# A minibinder for a fungal LysM domain-containing protein

The target is a LysM domain-containing protein from Nectriaceae, possibly a single domain of it: MHTSCSSGIVTSTPTQTGMVTGCKYFYQVHGGDGCWDIAHDNNINLDDFYKWNPAVKTDCSGLQPDYNICIGI

The starting design is an 86-residue minibinder: DEEIIEIMLSFASKKARKEMRKFLEKMAKEAPEEFRKVFKLFLKLDKGGISSKQIQNMFMYRMEKSGGNPKLFYNLFKKSVEEVLQ

Structure prediction before any mutation:
């Protein structure tokens, strides 16, 4: 069991600016991740992904390793 | 047509290549004029200094928004390219 794998709690890791209010499921970005790859691996719609994480932008230029992003509400 | 597909796939991650190939083959068969226009847009992004990762993300996003429709994809992708390059 990975530490901090429980829903919604990764207090030592920064969260992307402007993340949607009420996010319940978080994913910590790793080096080499892409927006499409994250959405695909988590079975989420890219449109929803970008709505939840506006700072990432639709070209994925705002994605930062080690930051938490929202993958579910 | 296969050479064009291979060039466009060279920009994609291994995960994305399978899905891109299926769609590009479909587009080349069903909408060959749009297929060639998409290739030209792809080259335009590359010349404009747009990274491979960014090009892949743009392509895959518009492919999903189009629901796999080649002509709708072309229209959406063209708009995206114009926005990025303006």
């Amino acid at each position: 069991m990975h530490t901090s794998c429980s829903s919604g709690i990764v207090t030592s890791t920064p969260t992307q600016t402007g993340m949607v209010t009420g996010c319940k499921y978080f994913y910590q970005v790793h080096g080499g991740d892409g927006c499409w790859d994250i959405a695909h691996d988590n079975n989420i719609n890219l449109d929803d992904f970008y709505k939840w994480n506006p700072a990432v932008k639709t070209d994925c230029s705002g994605l930062q390793p080690d930051y938490n992003i929202c993958i579910g509400i | 047509d296969e050479e064009i597909i291979e060039i466009m796939l060279s920009f994609a991650s291994k995960k994305a290549r399978k899905e891109m190939r299926k769609f590009l083959e479909k587009m080349a068969k069903e909408a060959p004029e749009e297929f060639r226009k998409v290739f030209k847009l792809f080259l335009k992004l590359d010349k404009g200094g747009i990274s491979s990762k960014q090009i892949q993300n743009m392509f895959m996003y518009r492919m999903e928004k189009s629901g796999g429709n080649p002509k709708l994809f072309y229209n959406l992708f063209k708009k995206s390219v114009e926005e990025v390059l303006q």

The site on the target combines helical residues, including Cys35, Trp36, Asp37, His40, Asp41, Leu46, Asp47 and Tyr50, with loop segments from Gly32 to Gly34 and from Thr58 to Ser61. All structures and binding outcomes here are computed predictions, and none comes from an experiment.

Each mutant is made from, and compared with, the baseline, meaning the best design so far. The first baseline is the starting design, which cannot be placed reliably on the target.

## M60N + Y61F

M60N + Y61F leaves the binder's predicted hold looser than the baseline's. Both swaps lie in helix 4, where methionine becomes a shorter, polar residue and tyrosine loses its hydroxyl. Neither design has a dependable pose, so contacts cannot explain the difference.

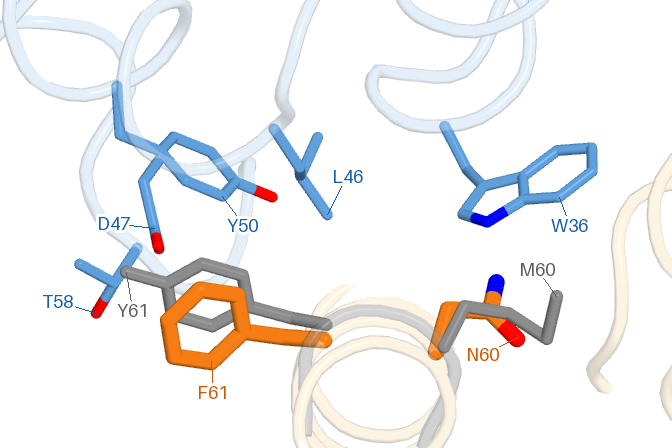
Y61F and M60N near target Trp36, Leu46, Asp47 and Tyr50, with old side chains gray, new ones orange and target residues blue. The close-ups each come from a single predicted structure, whose polar contacts are dashed; only those that persist from model to model count as bonds in the text.

## K15P + A16E + Q56W + Y61N

With K15P + A16E + Q56W + Y61N, the modelled grip on the target loosens. Binder helix 2 receives a proline and an acid, while helix 4 gains an aromatic ring at position 56 and loses one at 61. Placement remains too uncertain to suggest a cause, and the starting design stays.

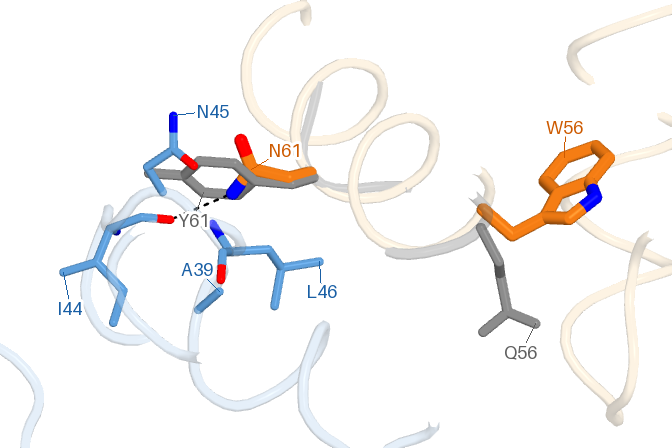
Y61N and Q56W near target Ala39, Ile44, Asn45 and Leu46, with the old binder laid onto the new pose.

## G48A + K53T + S80A + V84K

For G48A + K53T + S80A + V84K, predicted binding improves, and the mutant becomes the baseline. A credible pose now emerges. Binder Lys84, in helix 5, forms a salt bridge with target Asp59, and Thr53, in helix 4, grazes target Asp33 and Gly34. The new alanines, in helices 3 and 5, make no lasting contact. The charge pair is a plausible contributor, though no swap is tested alone.

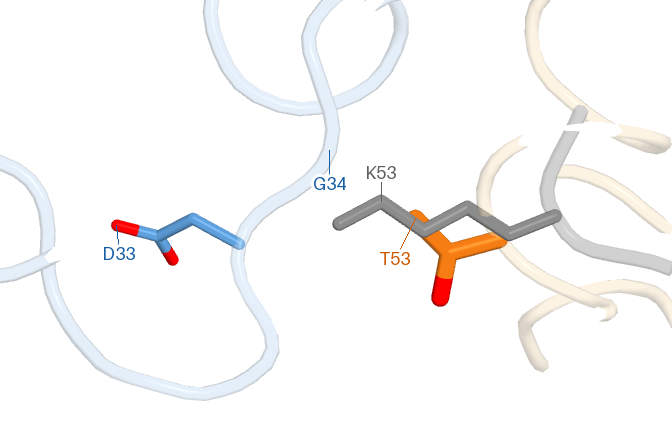
K53T beside target Asp33 and Gly34.

## M60Y + K84V

The M60Y + K84V mutant is expected to bind worse than the baseline, and its pose becomes uncertain. In the baseline, binder Met60 rests against target Trp36 while Lys84 pairs with target Asp59. Valine cannot supply that charge, and a rigid tyrosine may fit the tryptophan less well than a flexible methionine. Either swap could be responsible.

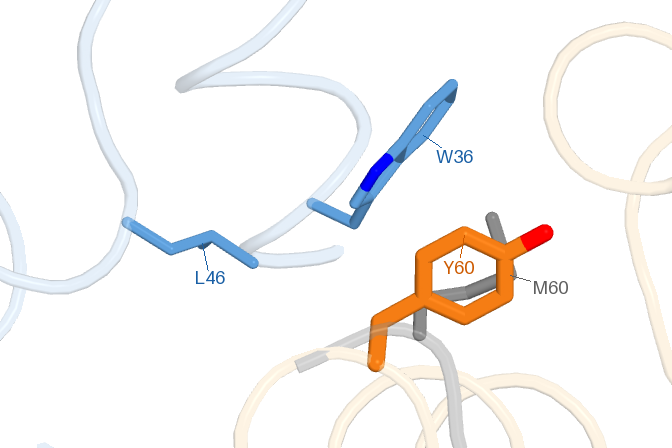
M60Y beside target Trp36 and Leu46.

## A16V + E19L + M60F + Y61F

Next to the baseline, A16V + E19L + M60F + Y61F is predicted to bind far worse, with no reliable placement. Before the swaps, binder Ala16 and Met60 both meet target Trp36, while Glu19 has no regular partner. Binder Tyr61 lies against target Leu46, Asp47, Tyr50 and Thr58 and hydrogen-bonds to Asp47. Phenylalanine lacks the hydroxyl for such a bond, and the larger residues at 16 and 60 may crowd the tryptophan.

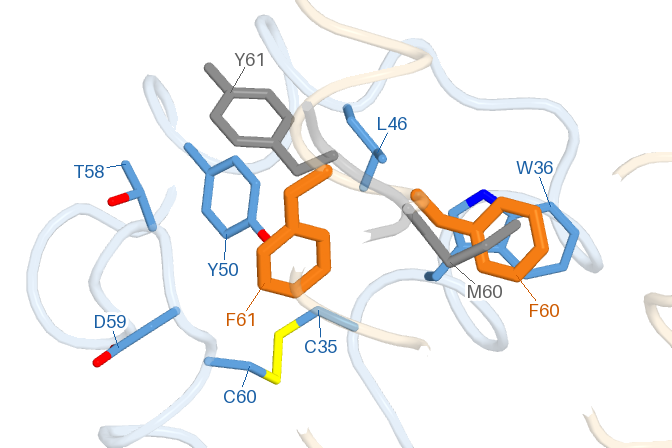
Y61F and M60F among target Trp36, Leu46, Tyr50 and Thr58.

## Q56N + Y61M

Changing the binder by Q56N + Y61M impairs computed binding and leaves the pose unresolved. Binder Gln56 only brushes target Trp36 and Asp37 in the baseline, so Tyr61 has more to lose. Methionine offers neither its ring nor its hydroxyl, which makes that swap the likelier cause.

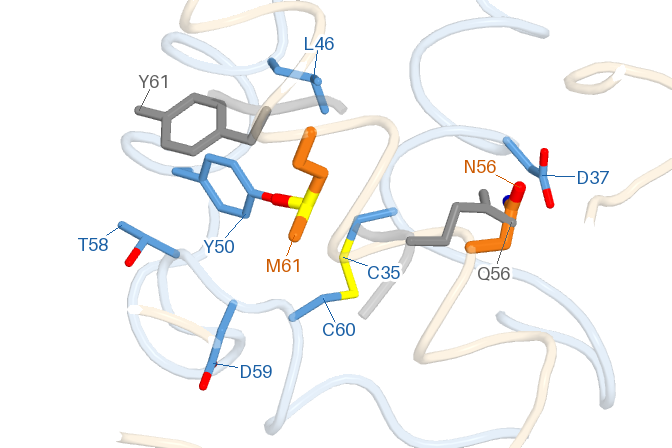
Y61M and Q56N near target Asp37, Leu46, Tyr50 and Thr58.

## N57D

N57D leaves the predicted hold tighter and is carried forward. In binder helix 4, Asn57 already sits against target Cys35 and Cys60 and hydrogen-bonds to the backbone of Cys35 and Trp36. Aspartate preserves all this and adds contact with target Gly34.

Here the gain belongs to a single swap. A reasonable inference is that a carboxylate accepts hydrogen bonds from backbone NH groups more strongly than a neutral amide of similar shape. Such groups are often exposed where a helix begins, so an acid can suit even an acidic site.

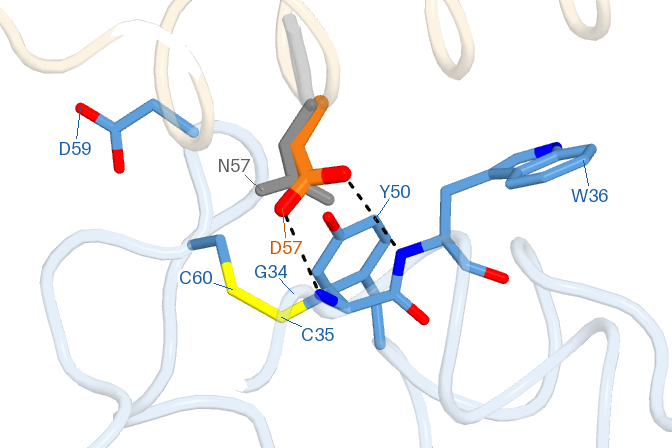
N57D beside target Gly34, Cys35, Trp36 and Cys60.

## D1Q + E33K

With D1Q + E33K, the modelled grip tightens, and both swaps join the baseline. Neither the binder's first residue nor position 33, in helix 3, engages the target before or after, so contacts offer no explanation. A more positive net charge may favor the aspartate-rich site from a distance.

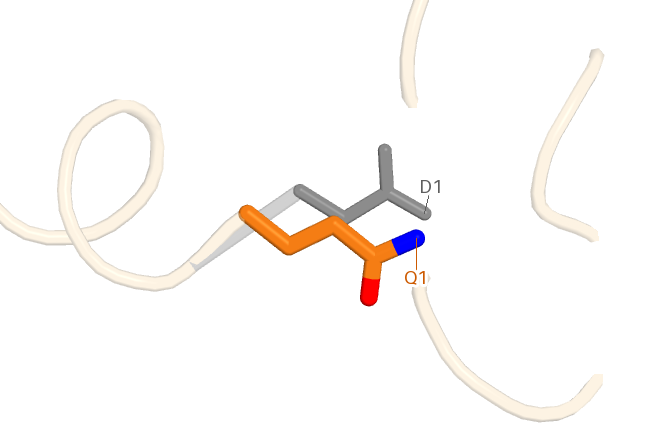
D1Q, with no target residue near enough to draw.

## E19P + R36K + L41N

For E19P + R36K + L41N, computed binding improves over the baseline, and all three swaps are kept. In binder helix 2, Pro19 settles against target Trp36, where Glu19 had no stable contact, and nearby Lys15 gains packing against target Asp41. Binder positions 36 and 41, in helix 3, remain out of contact. Proline rings often sit well on aromatic faces, which may contribute here.

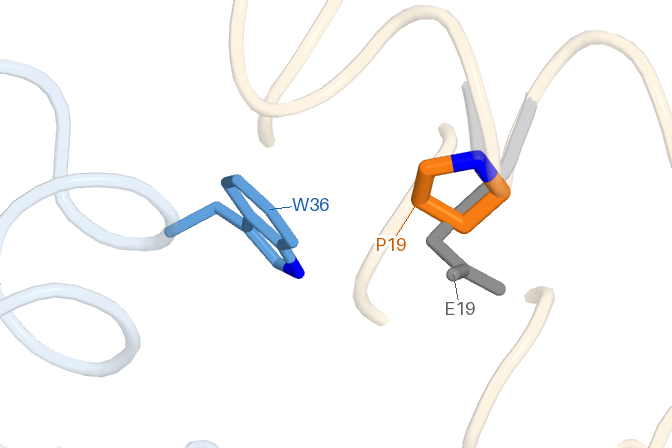
E19P beside target Trp36.

## K15N + Q54T + Y61L + E64V

The K15N + Q54T + Y61L + E64V mutant is expected to bind worse. Binder Asn15 hydrogen-bonds to target Trp36, Asp37 and Asp41, but the lysine's salt bridge to Asp41 is gone. Leu61 retains target Leu46, Tyr50 and Thr58 while losing Asp47, and Thr54 trades target Ser61 for a glancing touch on Asp59. Val64 still meets target Leu46, and binder Gln56 loses its bond to target Asp37. The new hydrogen bonds apparently do not repay these losses.

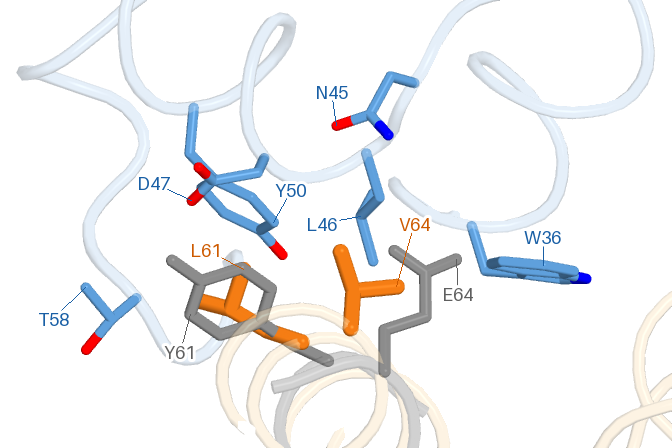
Y61L and E64V near target Trp36, Leu46, Asp47 and Tyr50.

## E2N + E82K

Next to the baseline, E2N + E82K is predicted to bind better, and it takes over as the baseline. These positions, in binder helices 1 and 5, stay clear of the target, so no contact accounts for the gain. As with D1Q + E33K, two acids go and a lysine arrives, consistent with a long-range electrostatic benefit.

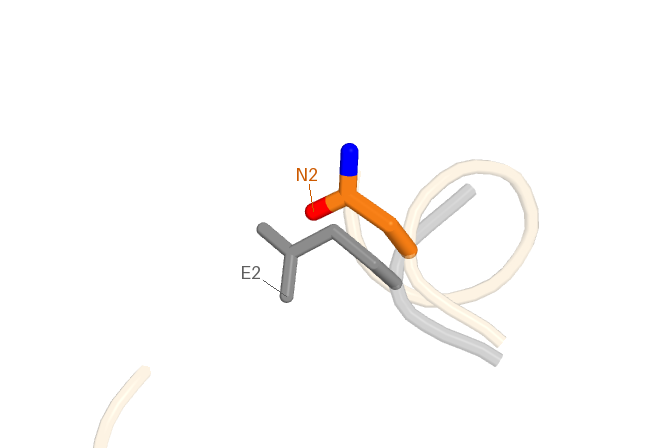
E2N, with no target residue in drawing range.

## K15R + Q54A + Q56Y + M58A

Changing the binder by K15R + Q54A + Q56Y + M58A severely impairs predicted binding. Arg15 keeps the salt bridge with target Asp41 but gives up the lysine's packing against target Trp36 and His40. In helix 4, the alanines remove the contact of Gln54 with target Ser61 and that of Met58 with target Asp59. Tyr56 still hydrogen-bonds to target Asp37. Since these polar links survive, lost packing is a likely cost.

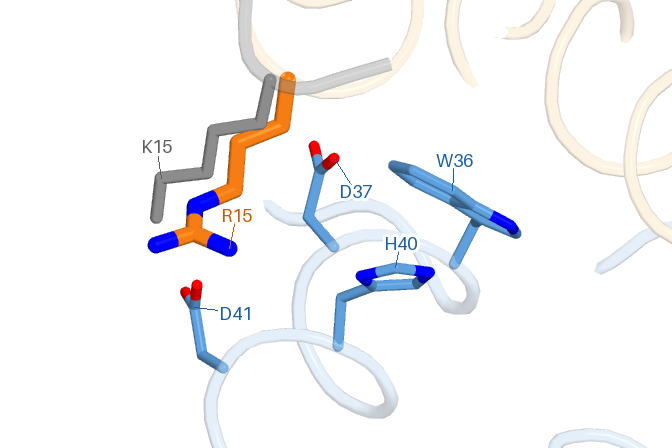
K15R beside target Trp36, Asp37, His40 and Asp41.

## Q56Y + D57T + K65R

Q56Y + D57T + K65R leaves the computed hold far looser. Binder Thr57 retains only target Cys60, losing the backbone hydrogen bonds that both aspartate and asparagine make. Further along helix 4, the salt bridge from Lys65 to target Asp47 fades to a slight touch with arginine. Tyr56 maintains a bond to target Asp37, but binder Lys15 slips off target Trp36. The lost polar anchors probably matter, although their shares cannot be separated.

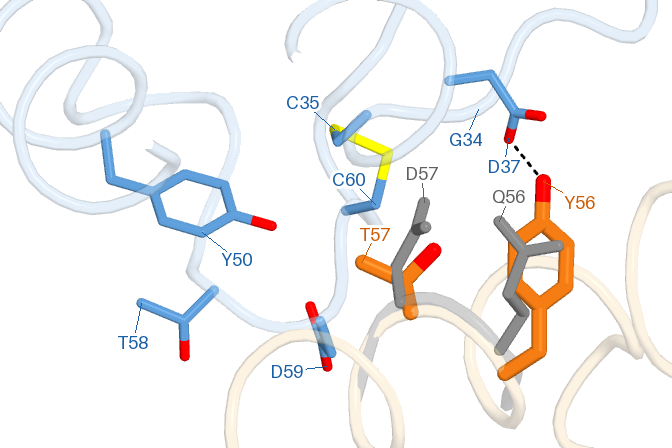
D57T and Q56Y near target Gly34, Cys35, Asp37 and Cys60.

## K40R

With K40R, the modelled grip neither tightens nor loosens appreciably, and the baseline keeps its lysine. This position in binder helix 3 has no persistent partner on the target in either form, and the swap conserves charge.

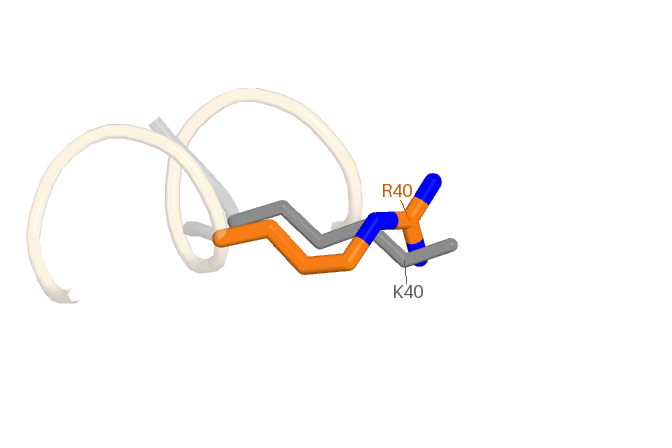
K40R, with no target residue close enough to show.

## Q54E + D57E + R62F + K84L

For Q54E + D57E + R62F + K84L, predicted binding deteriorates sharply, and the pose is no longer trustworthy. In the baseline, Arg62 of binder helix 4 hydrogen-bonds to the backbone and side chain of target Thr58, and Lys84 pairs with target Asp59. Their hydrophobic replacements can do neither. Glu54 adds an acid where glutamine met target Ser61, and Glu57 may be too long for the niche that aspartate occupies.

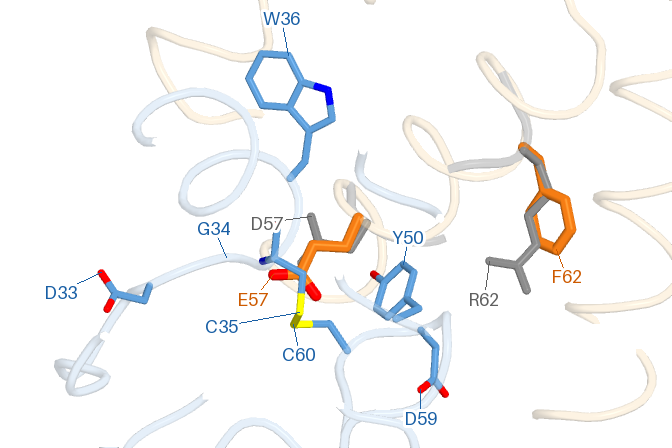
D57E and R62F near target Gly34, Cys35, Trp36 and Asp59, with the mutant laid onto the earlier design's pose.

## P19E + I50L + T53K + Q56N

The P19E + I50L + T53K + Q56N mutant is expected to bind far worse. Binder Glu19 only skims target Trp36, and Lys15 leaves that ring while gaining contact with target Asp37. The shorter Asn56 loses the glutamine's hydrogen bond to the same aspartate. Lys53 gains packing against target Gly32 and Asp33, and binder loop position 50 stays uninvolved. Thinner coverage of the tryptophan and the missing bond plausibly outweigh the additions.

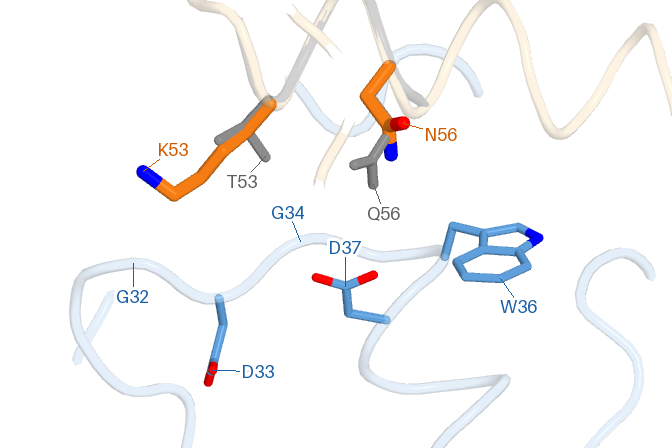
T53K and Q56N near target Gly32, Asp33, Trp36 and Asp37.

## K15M + Q54H

Next to the baseline, K15M + Q54H is predicted to bind far worse. Binder Met15 lies along target Trp36, Asp37, His40 and Asp41 but cannot form the lysine's salt bridge. His54 meets target Ser61, as glutamine does. The lost charge is the most visible suspect, though histidine may contribute. Together with the arginine mutant, this suggests that position 15 needs both charge and packing.

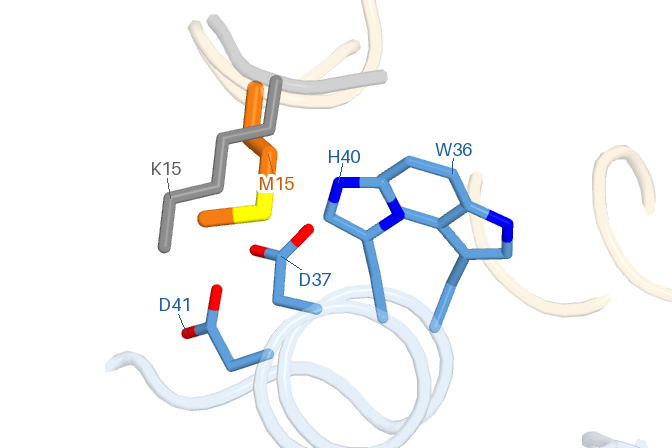
K15M beside target Trp36, Asp37, His40 and Asp41.

## E3F + I4E + F39H + K44L

Changing the binder by E3F + I4E + F39H + K44L enhances computed binding, and the swaps are retained. All lie in binder helices 1 and 3, without sustained target contact before or after. The interface does not explain the gain, and neither does added positive charge, since a lysine is removed. An effect on the binder's own fold is possible.

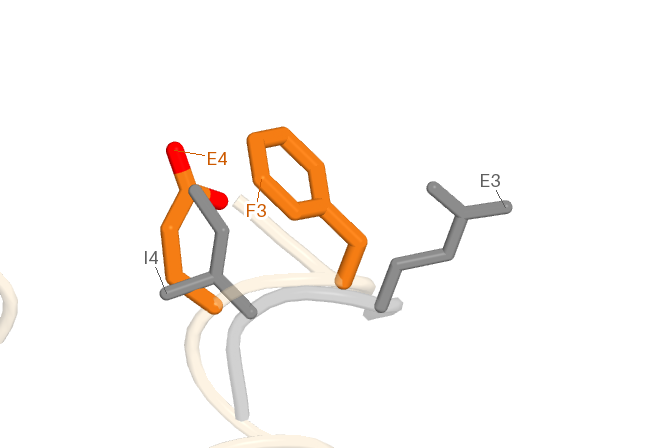
E3F and I4E, with no target residue near enough to appear.

## The resulting design

That last mutant is the best design overall: QNFEIEIMLSFASKKARKPMRKFLEKMAKEAPKEFKKVHKNFLLLDKAGISSTQIQDMFMYRMEKSGGNPKLFYNLFKKAVKEKLQ

It carries G48A + K53T + S80A + V84K, N57D, D1Q + E33K, E19P + R36K + L41N, E2N + E82K and E3F + I4E + F39H + K44L. It is predicted to bind far better than the start, through a confidently modelled interface.

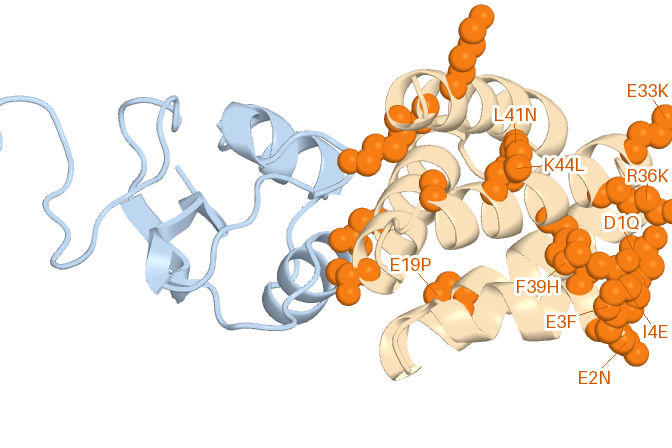
The whole final complex, with the target pale blue, the binder pale orange and side chains that differ from the start as orange spheres.

## What this target wants from a binder

The predictions favor an interface built on binder helix 4. The best-supported choice is aspartate at 57, a short acceptor for the backbone of target Cys35 and Trp36, preferred to asparagine despite the like charge of nearby target Asp37. Other preferences are inferred from contacts and combined swaps. Position 61 suits tyrosine, with a ring for target Leu46 and Tyr50 and a hydroxyl for Asp47. Target Trp36 is covered by the binder's compact Ala16 and Pro19 and flexible Met60 and Lys15, and shares a hydrogen bond with binder Glu64.

Around this center, the predictions favor lysines at 15, 65 and 84, facing target Asp41, Asp47 and Asp59 respectively. Hydrogen-bond donors complete the rim, with binder Ser13 and Gln56 reaching target Asp37 and Arg62 reaching target Thr58. Binder Gln54 and Met58 are long enough to pack against target Ser61 and Asp59.

Away from the interface, shedding acids appears helpful. Within it, the predictions argue against removing salt bridges, trimming side chains that pack, and crowding or uncovering target Trp36. Even arginine for lysine deserves caution there, because keeping the charge does not guarantee keeping the contacts.